# Designing an antibody Fv against cytidine deaminase

The target is a bacterial cytidine deaminase.

Target sequence: MIKISDKVLGSLKEAARQAAQNAYAPYSNFSVGAALLTEDDVIYVGCNVENASFGLTNCAERTALYSAVADGRGRGDFLALLLYTPSAALHSPCGACRQVLAEFLAAESLVYSTCDTDETLVWHMDELLPDLFEMPVADEV

Starting Fv, numbered sequentially along each chain: VH: QVQLVQSGAEVKKPGASVKVSCKASGYTFTDEYMHWVRQAPGQGLEWMGYIDPEKGTPKYNEKFKGKATMTSDTSASTAYMELSSLRSDDTAVYYCARESDENNSLAYWGQGTTVTVSS VL: DIVMTQSPSTLSASVGDRVTITCKASQSISLSLAWYQQKPGKAPKLLISDVDDLASGVPSRFSGSGSGTEFTLTISSLQPDDFATYFCQQTTYKSFTFGQGTKLEIK

The predicted pose of the binder on its target:
Amino acid sequence: MIKISDKVLGSLKEAARQAAQNAYAPYSNFSVGAALLTEDDVIYVGCNVENASFGLTNCAERTALYSAVADGRGRGDFLALLLYTPSAALHSPCGACRQVLAEFLAAESLVYSTCDTDETLVWHMDELLPDLFEMPVADEV
Amino acid sequence: QVQLVQSGAEVKKPGASVKVSCKASGYTFTDEYMHWVRQAPGQGLEWMGYIDPEKGTPKYNEKFKGKATMTSDTSASTAYMELSSLRSDDTAVYYCARESDENNSLAYWGQGTTVTVSS
Amino acid sequence: DIVMTQSPSTLSASVGDRVTITCKASQSISLSLAWYQQKPGKAPKLLISDVDDLASGVPSRFSGSGSGTEFTLTISSLQPDDFATYFCQQTTYKSFTFGQGTKLEIK
């Protein structure tokens, strides 16, 4: 339903590829770039930033999302997220990152996984995290 | 072949409402967003909004929130746009338009429905 | 909101001329730009999507270029059938704003 043209996908992949070059990944040597597209075609980028305490490592998709929020973006502003890995293999977001993305991306928003080949995986956000956790709300009256 | 056939011309008095229909054929109705575009006499095109016929969810141009109501009937493969509290400056041709298969440009257009609002 | 401004408002030209119509966005829309042709009493017809992708059946004398905030529609050799009004449209999902139109008149 949402349509992202091949030209726009190419721009997202190139932005994510450039961001991956800046990754801080001395412990894994596994660089990831992310490009997050808004409804008005603005692109926010991120790369993974590892920490010696592995639980403090921040993934590319969260880096891109947080920079967008710092620039004033909010829930429902995002059409798509593209991940790039400089390898022959594709990967998907980890479970924690899926929850973080689902907070801001709508159910129909698109998530792409790309690599150094022409192969691409795509999901709707609700396919990556069906029945997402939402904080229970008290009655608002 | 993709075809969009709109309901006929309407003449209304100020304060009335009108419901324009757009019957789609030649494709799976729920696969594609349906847009509405207006054109006042001698004027340019104005995007009014679209509906996702699969979910029944509209998105409106802010200018037309409260004026336009966009709905769909999946069993009839028909999109609707209702205009409320009509004024003389609502006089226009109203088009439905479907997105291209490949992108969100408007590749298929209905013939237009003229709505005339006069006292 | 994203405002699309076309220039010129009216353009007079002769058959065989090369003509250009310009469209400017109030903010970057990347490559999300379409062009339409409309003849009197008819629905608009899609000419170009995504800046430079010709729609099916559109003659190759039509071309598009640009990115970001400035875009151009070019007709390389104007034909009598090209008398019409031309509209650009930004096609971002935030809104789908049209330019105000350019009327192309054949001298």
């Amino acid at each position: 339903m949402i349509k992202i043209s091949d030209k726009v996908l190419g721009s997202l992949k190139e932005a994510a590829r450039q961001a991956a070059q800046n990754a801080y990944a001395p412990y894994s040597n596994f660089s990831v770039g992310a490009a997050l597209l808004t409804e008005d075609d603005v692109i926010y980028v991120g790369c993974n930033v590892e920490n010696a305490s592995f639980g403090l490592t921040n993934c590319a998709e969260r880096t891109a999302l947080y920079s967008a929020v710092a620039d004033g973006r909010g829930r429902g502003d995002f059409l798509a997220l593209l991940l790039y890995t400089p390898s022959a293999a594709l990967h998907s977001p980890c479970g924690a990152c899926r929850q973080v993305l689902a907070e801001f991306l709508a159910a129909e928003s698109l998530v792409y996984s790309t690599c150094d080949t022409d192969e691409t995986l795509v999901w709707h956000m609700d396919e990556l995290l069906p029945d997402l956790f939402e904080m229970p709300v008290a009655d608002e009256v | 072949q993709v075809q969009l056939v709109q309901s006929g011309a309407e003449v209304k008095k100020p304060g009335a409402s009108v419901k324009v229909s757009c019957k789609a054929s030649g494709y799976t109705f729920t696969d594609e967003y349906m847009h509405w575009v207006r054109q006042a006499p001698g004027q340019g095109l104005e995007w009014m909004g679209y509906i996702d016929p699969e979910k029944g969810t509209p998105k409106y141009n802010e200018k037309f929130k409260g004026k336009a109501t966009m709905t769909s009937d999946t069993s009839a493969s028909t999109a609707y746009m209702e205009l409320s509290s009509l004024r003389s400056d609502d006089t226009a041709v109203y088009y439905c338009a479907r997105e291209s298969d490949e992108n969100n440009s408007l590749a298929y257009w209905g013939q237009g429905t003229t709505v005339t609002v006069s006292s | 909101d994203i405002v699309m401004t076309q220039s010129p408002s009216t353009l007079s030209a002769s058959v065989g001329d090369r003509v250009t119509i310009t469209c400017k966005a109030s903010q970057s829309i990347s490559l999300s730009l379409a062009w339409y042709q409309q003849k009197p009493g008819k629905a608009p017809k899609l000419l170009i999507s995504d800046v430079d992708d010709l729609a099916s059946g559109v003659p190759s004398r039509f071309s598009g270029s640009g990115s970001g905030t400035e875009f151009t529609l070019t007709i390389s050799s104007l034909q009598p059938d090209d008398f019409a009004t031309y509209f650009c449209q930004q096609t971002t999902y935030k809104s789908f704003t049209f330019g105000q139109g350019t009327k192309l008149e054949i001298k």

Every structure and every statement about binding here comes from computational prediction, not from measurement.

## Trial 1: Light S32M

The light S32M variant's predicted affinity sinks far below that of the incumbent, the best design so far, which here is the starting Fv. Light Ser32, in CDR-L1, hydrogen-bonds to target Asp41. Methionine has no hydroxyl and needs more room. Either could matter, but the variant cannot be placed reliably on the target.

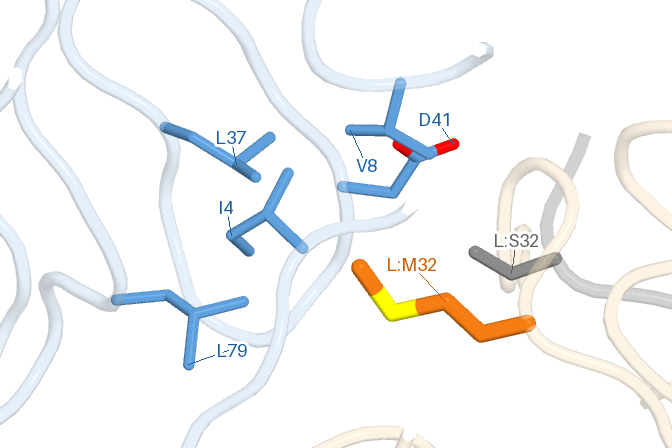
Light S32M near target Leu37, Asp41 and Leu79, with the old side chain gray, the new one orange and target residues blue. These views use one predicted model apiece and draw its polar contacts as dashes; only those that persist from model to model count as bonds in the text.

## Trial 2: Light Y93D

The light Y93D form is predicted to perform far worse than the incumbent. Light Tyr93, in CDR-L3, rests against target Ile2 and Leu79, hydrogen-bonds to the backbone of target Lys3, and pairs backbone to backbone with target Glu39. With aspartate, no dependable binding mode emerges. Losing the ring and bringing a negative charge near Glu39 are both plausible costs.

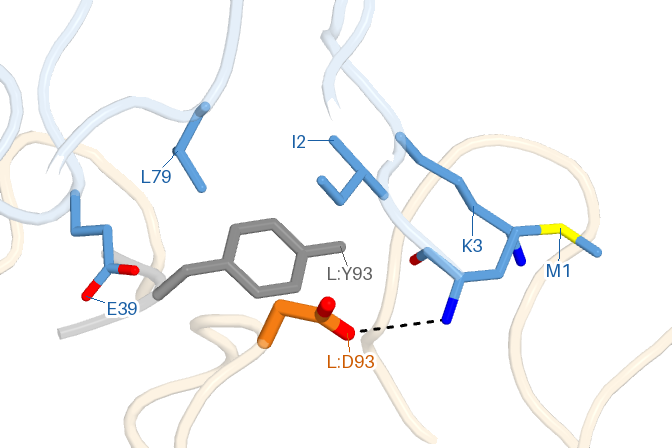
Light Y93D among target Ile2, Lys3, Glu39 and Leu79.

## Trial 3: Heavy E32I

When heavy E32I is modeled, the complex is greatly destabilized. Heavy Glu32, in CDR-H1, forms a salt bridge with target Lys3, which isoleucine cannot do. The variant's placement is uncertain, but the result suggests that this lysine needs its acidic partner.

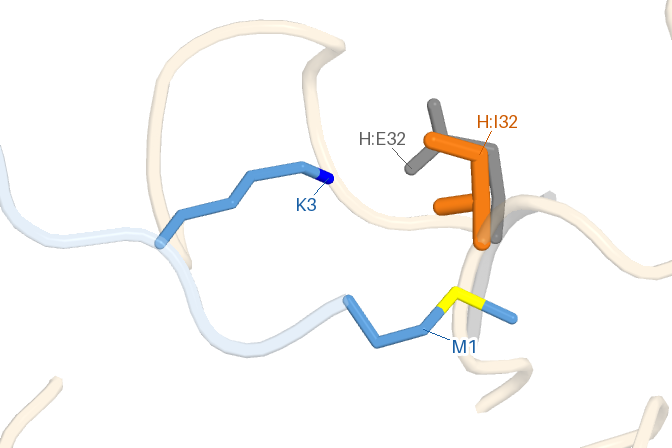
Heavy E32I, laid onto the earlier design's pose, beside target Met1 and Lys3.

## Trial 4: Heavy N104W

Heavy N104W drops the computed affinity far below the incumbent's. Heavy Asn104, in CDR-H3, only grazes target Lys3, and the tryptophan variant yields no trustworthy structure of the complex. So slight an original contact does not explain so large a loss.

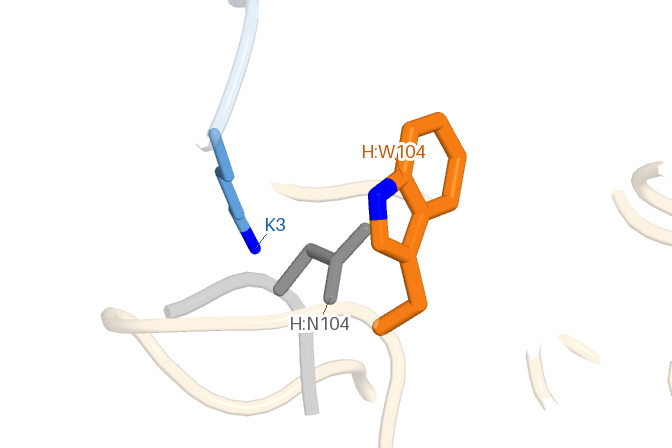
Heavy N104W beside target Lys3.

## Trial 5: Light Y93F

Against the target, the light Y93F form is expected to perform far worse than the incumbent. Phenylalanine keeps the backbone pairing with target Glu39 and lies against that residue and target Leu79. It loses the hydrogen bond to the target Lys3 backbone and the packing with target Ile2. A new hydrogen bond from light Asp50 to target Ser5 does not compensate, so the tyrosine hydroxyl appears important.

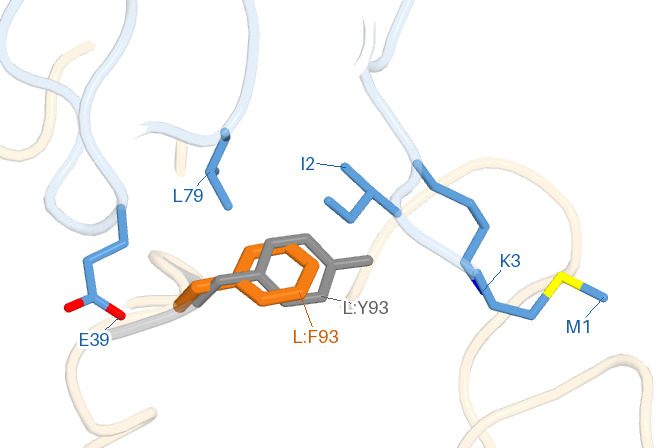
Light Y93F with target Ile2, Lys3, Glu39 and Leu79.

## Trial 6: Heavy N104M

Heavy N104M destabilizes the modeled complex. Like asparagine, methionine makes only marginal contact with target Lys3. Elsewhere, light Asp50 gains a hydrogen bond to target Ser5, and light Tyr93 settles against target Glu39. These additions do not explain the loss, and they show that a design can gain contacts yet fare worse.

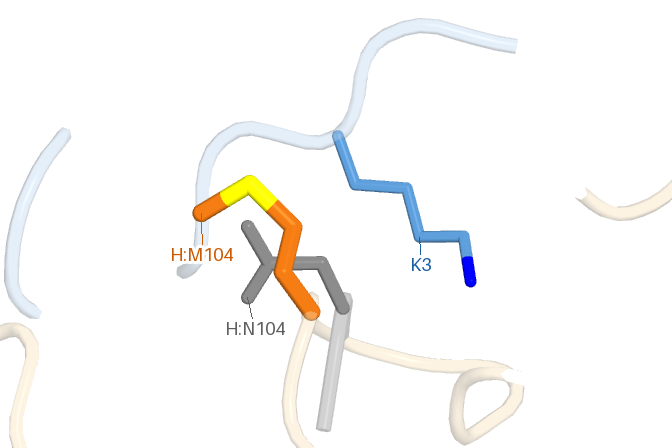
Heavy N104M next to target Lys3.

## Trial 7: Heavy E54Y

The heavy E54Y variant's predicted affinity stays level with the incumbent's. Neither glutamate nor tyrosine at this CDR-H2 position holds a lasting contact with the target, which probably explains why trading a charge for a ring matters little. The mutation is not kept.

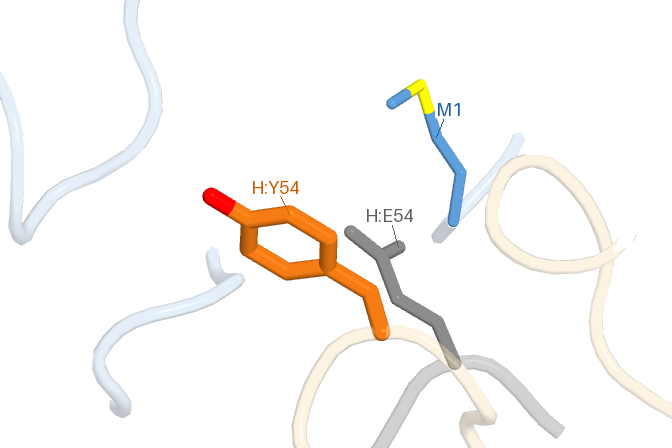
Heavy E54Y with target Met1.

## Trial 8: Heavy D101P

The heavy D101P form is predicted to perform on a par with the incumbent. This CDR-H3 position just brushes target Lys3 before and after. The loop apparently tolerates both the lost charge and proline's restricted backbone, but the starting design remains the incumbent.

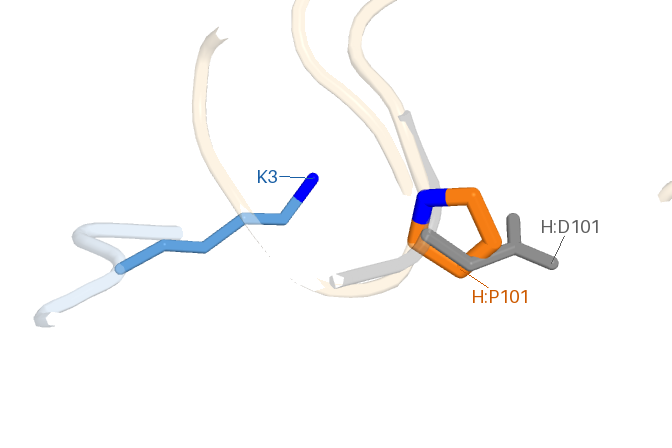
Heavy D101P near target Lys3.

## Trial 9: Heavy N103Y

When heavy N103Y is modeled, the complex is stabilized, and the variant becomes the incumbent. At this CDR-H3 position, tyrosine has only a glancing contact with target Lys3, as asparagine does. Light Asp50 gains a hydrogen bond to target Ser5, and light Tyr93 gains packing with target Glu39. Both also appear with the unfavorable heavy N104M, so they cannot by themselves explain the improvement.

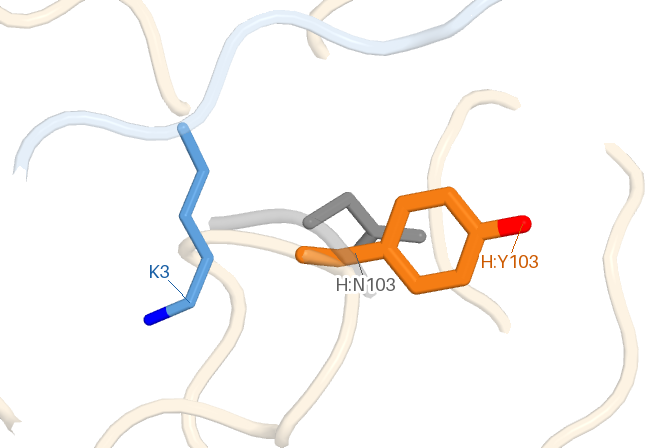
Heavy N103Y beside target Lys3.

## Trial 10: Light Y93F

With heavy Tyr103 in place, the light Y93F variant's predicted affinity falls far below the incumbent's. This time the ring keeps its packing with target Ile2, Glu39 and Leu79, although light Lys94 no longer lies against Glu39. The loss shared with trial 5 is the hydrogen bond to the target Lys3 backbone, which strengthens the inference that the hydroxyl matters through this bond.

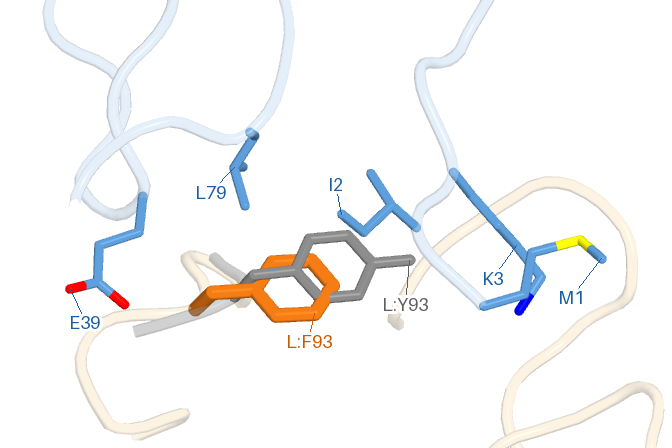
Light Y93F amid target Ile2, Lys3, Glu39 and Leu79.

## Trial 11: Light S30I

The light S30I form is predicted to perform better than the incumbent and replaces it, carrying heavy N103Y along. Light Ser30, in CDR-L1, scarcely reaches target Asp41, whereas isoleucine nestles against both Asp41 and Ile43 on a target strand. The larger nonpolar side chain probably covers surface that serine leaves exposed. Light Gln27 also gains a hydrogen bond to the target Asp40 backbone, and light Asp50 gains packing with target Lys7.

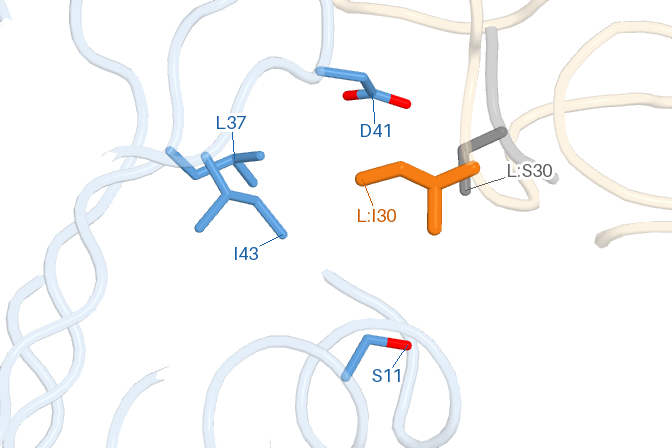
Light S30I with target Ser11, Leu37, Asp41 and Ile43.

## Trial 12: Light S32G

Light S32G destabilizes the modeled complex. Glycine gives up the hydrogen bond to target Asp41 and makes no stable contact in its place. Also lost are a hydrogen bond from light Gln27 to target Asp40, and the light Leu31 packing and light Asp53 salt bridge with target Lys7. New contacts from light Ile30 to target Val8, and from light Leu31 to target Leu37 and Asp41, do not offset this. With both methionine and glycine unfavorable, the site seems to need a small hydrogen-bonding side chain.

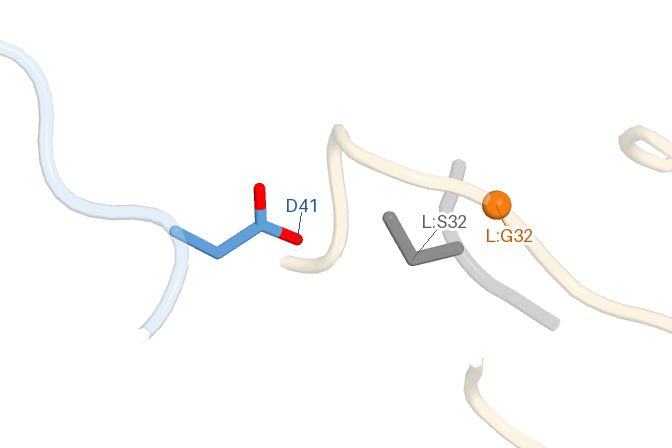
Light S32G beside target Asp41.

## Trial 13: Heavy L106F

The heavy L106F variant's computed affinity stays about level, and the incumbent stands. Neither side chain at this CDR-H3 position engages the target consistently. Light Tyr93 loses its packing with target Glu39, apparently at little cost.

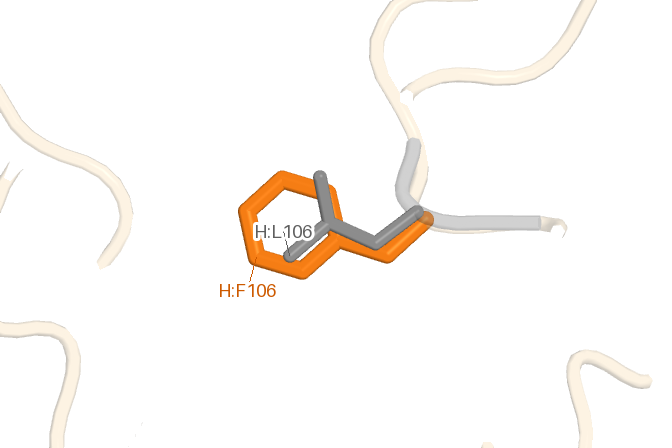
Heavy L106F, with no target residue close enough to draw.

## Trial 14: Heavy S100D

The heavy S100D form is expected to perform much like the incumbent and is not adopted. This CDR-H3 residue hydrogen-bonds to target Lys3 through its own backbone, so the bond survives the change of side chain. The aspartate adds no salt bridge, and light Asp50 loses its packing with target Lys7 without an evident penalty.

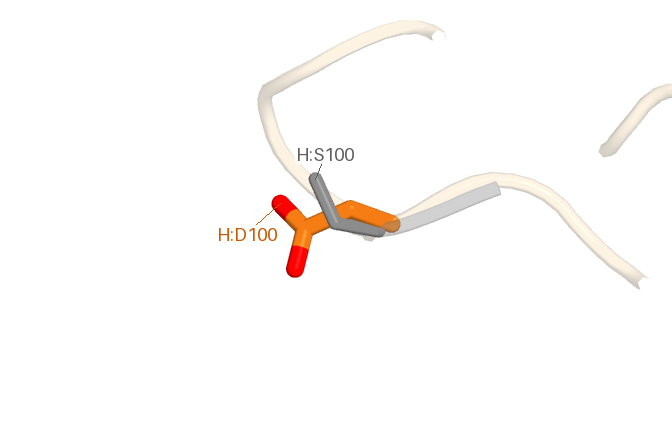
Heavy S100D, with no target residue near enough to show.

## Trial 15: Heavy N104G

When heavy N104G is modeled, the complex is greatly destabilized. The faint contact with target Lys3 persists, but CDR-L1 changes its grip. Light Gln27 and Ser32 lose hydrogen bonds to target Asp40 and Asp41 respectively, and light Leu31 trades target Lys7 for Asp41. Since tryptophan, methionine and glycine all fare badly, bulk alone is not the explanation. Asparagine may support a loop shape that helps position the light chain.

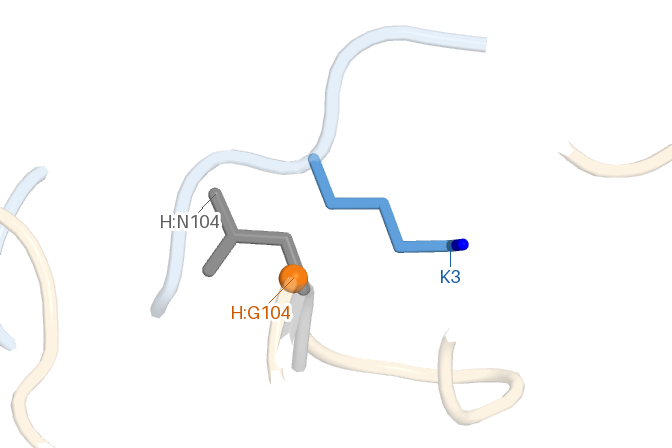
Heavy N104G near target Lys3.

## Trial 16: Light I30L

Light I30L leaves the predicted affinity level with the incumbent's. Leucine covers target Asp41 and Ile43 as isoleucine does, suggesting that nonpolar bulk matters more here than the position of the branch. Isoleucine stays.

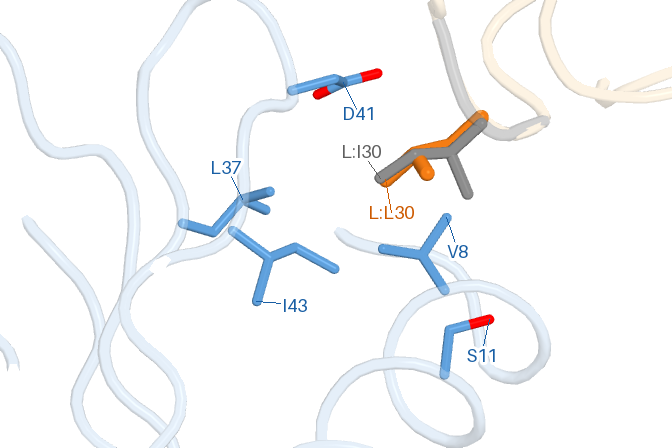
Light I30L with target Val8, Leu37, Asp41 and Ile43.

## Trial 17: Heavy E102Q

The heavy E102Q form is predicted to perform on a par with the incumbent and is not kept. Both glutamate and glutamine at this CDR-H3 position merely skim target Lys3. Unlike heavy Glu32, this acid forms no salt bridge with the target, which may be why its charge is dispensable.

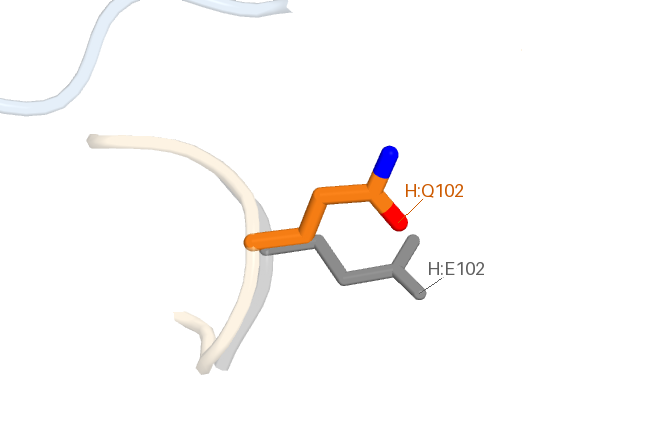
Heavy E102Q, with no target residue within drawing range.

## The best design and what the target favors

The best design is heavy N103Y + light S30I. It is predicted to bind far better than the starting Fv, and its interface is modeled with confidence.

Final sequence: VH: QVQLVQSGAEVKKPGASVKVSCKASGYTFTDEYMHWVRQAPGQGLEWMGYIDPEKGTPKYNEKFKGKATMTSDTSASTAYMELSSLRSDDTAVYYCARESDEYNSLAYWGQGTTVTVSS VL: DIVMTQSPSTLSASVGDRVTITCKASQSIILSLAWYQQKPGKAPKLLISDVDDLASGVPSRFSGSGSGTEFTLTISSLQPDDFATYFCQQTTYKSFTFGQGTKLEIK

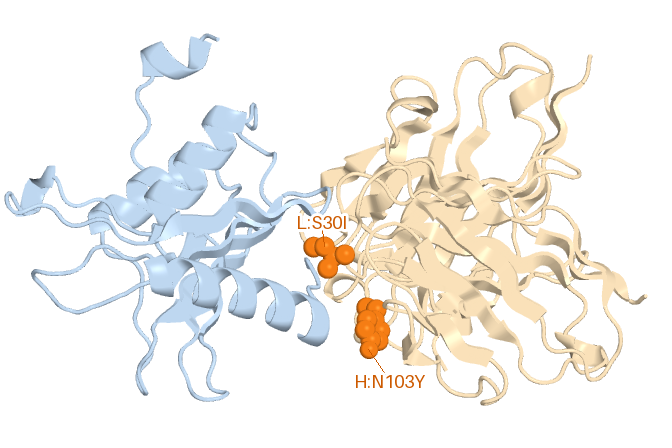
The whole final complex, with the target pale blue, the binder pale orange, and the side chains of heavy Tyr103 and light Ile30 as orange spheres.

The predictions favor a binder that complements the target's charges. Heavy Glu32 and Glu99 pair with target Lys3, and light Asp50, Asp52 and Asp53 pair with target Lys7. Heavy Lys55 and Lys59 meet target Glu108 and Glu39 respectively. Of these binder residues, only heavy Glu32 is tested by mutation, so the case for the others rests on the modeled structure.

Around those charges, the predictions favor tyrosine at light 93, with both ring and hydroxyl, and serine at light 32 to bond with target Asp41. Light 30 does best with an aliphatic side chain, isoleucine or leucine, against target Asp41 and Ile43. In CDR-H3, they favor asparagine at heavy 104 and tyrosine at heavy 103, which in the final model makes a backbone hydrogen bond to target Lys3 and rests against target Ser5.

The substitutions tried at heavy 54, 100, 101, 102 and 106 make little predicted difference. The changes to avoid, according to the models, are removing the light Tyr93 hydroxyl, exchanging light Ser32 for a bulky nonpolar residue or glycine, making heavy Glu32 nonpolar, and replacing heavy Asn104, which matters despite hardly meeting the target.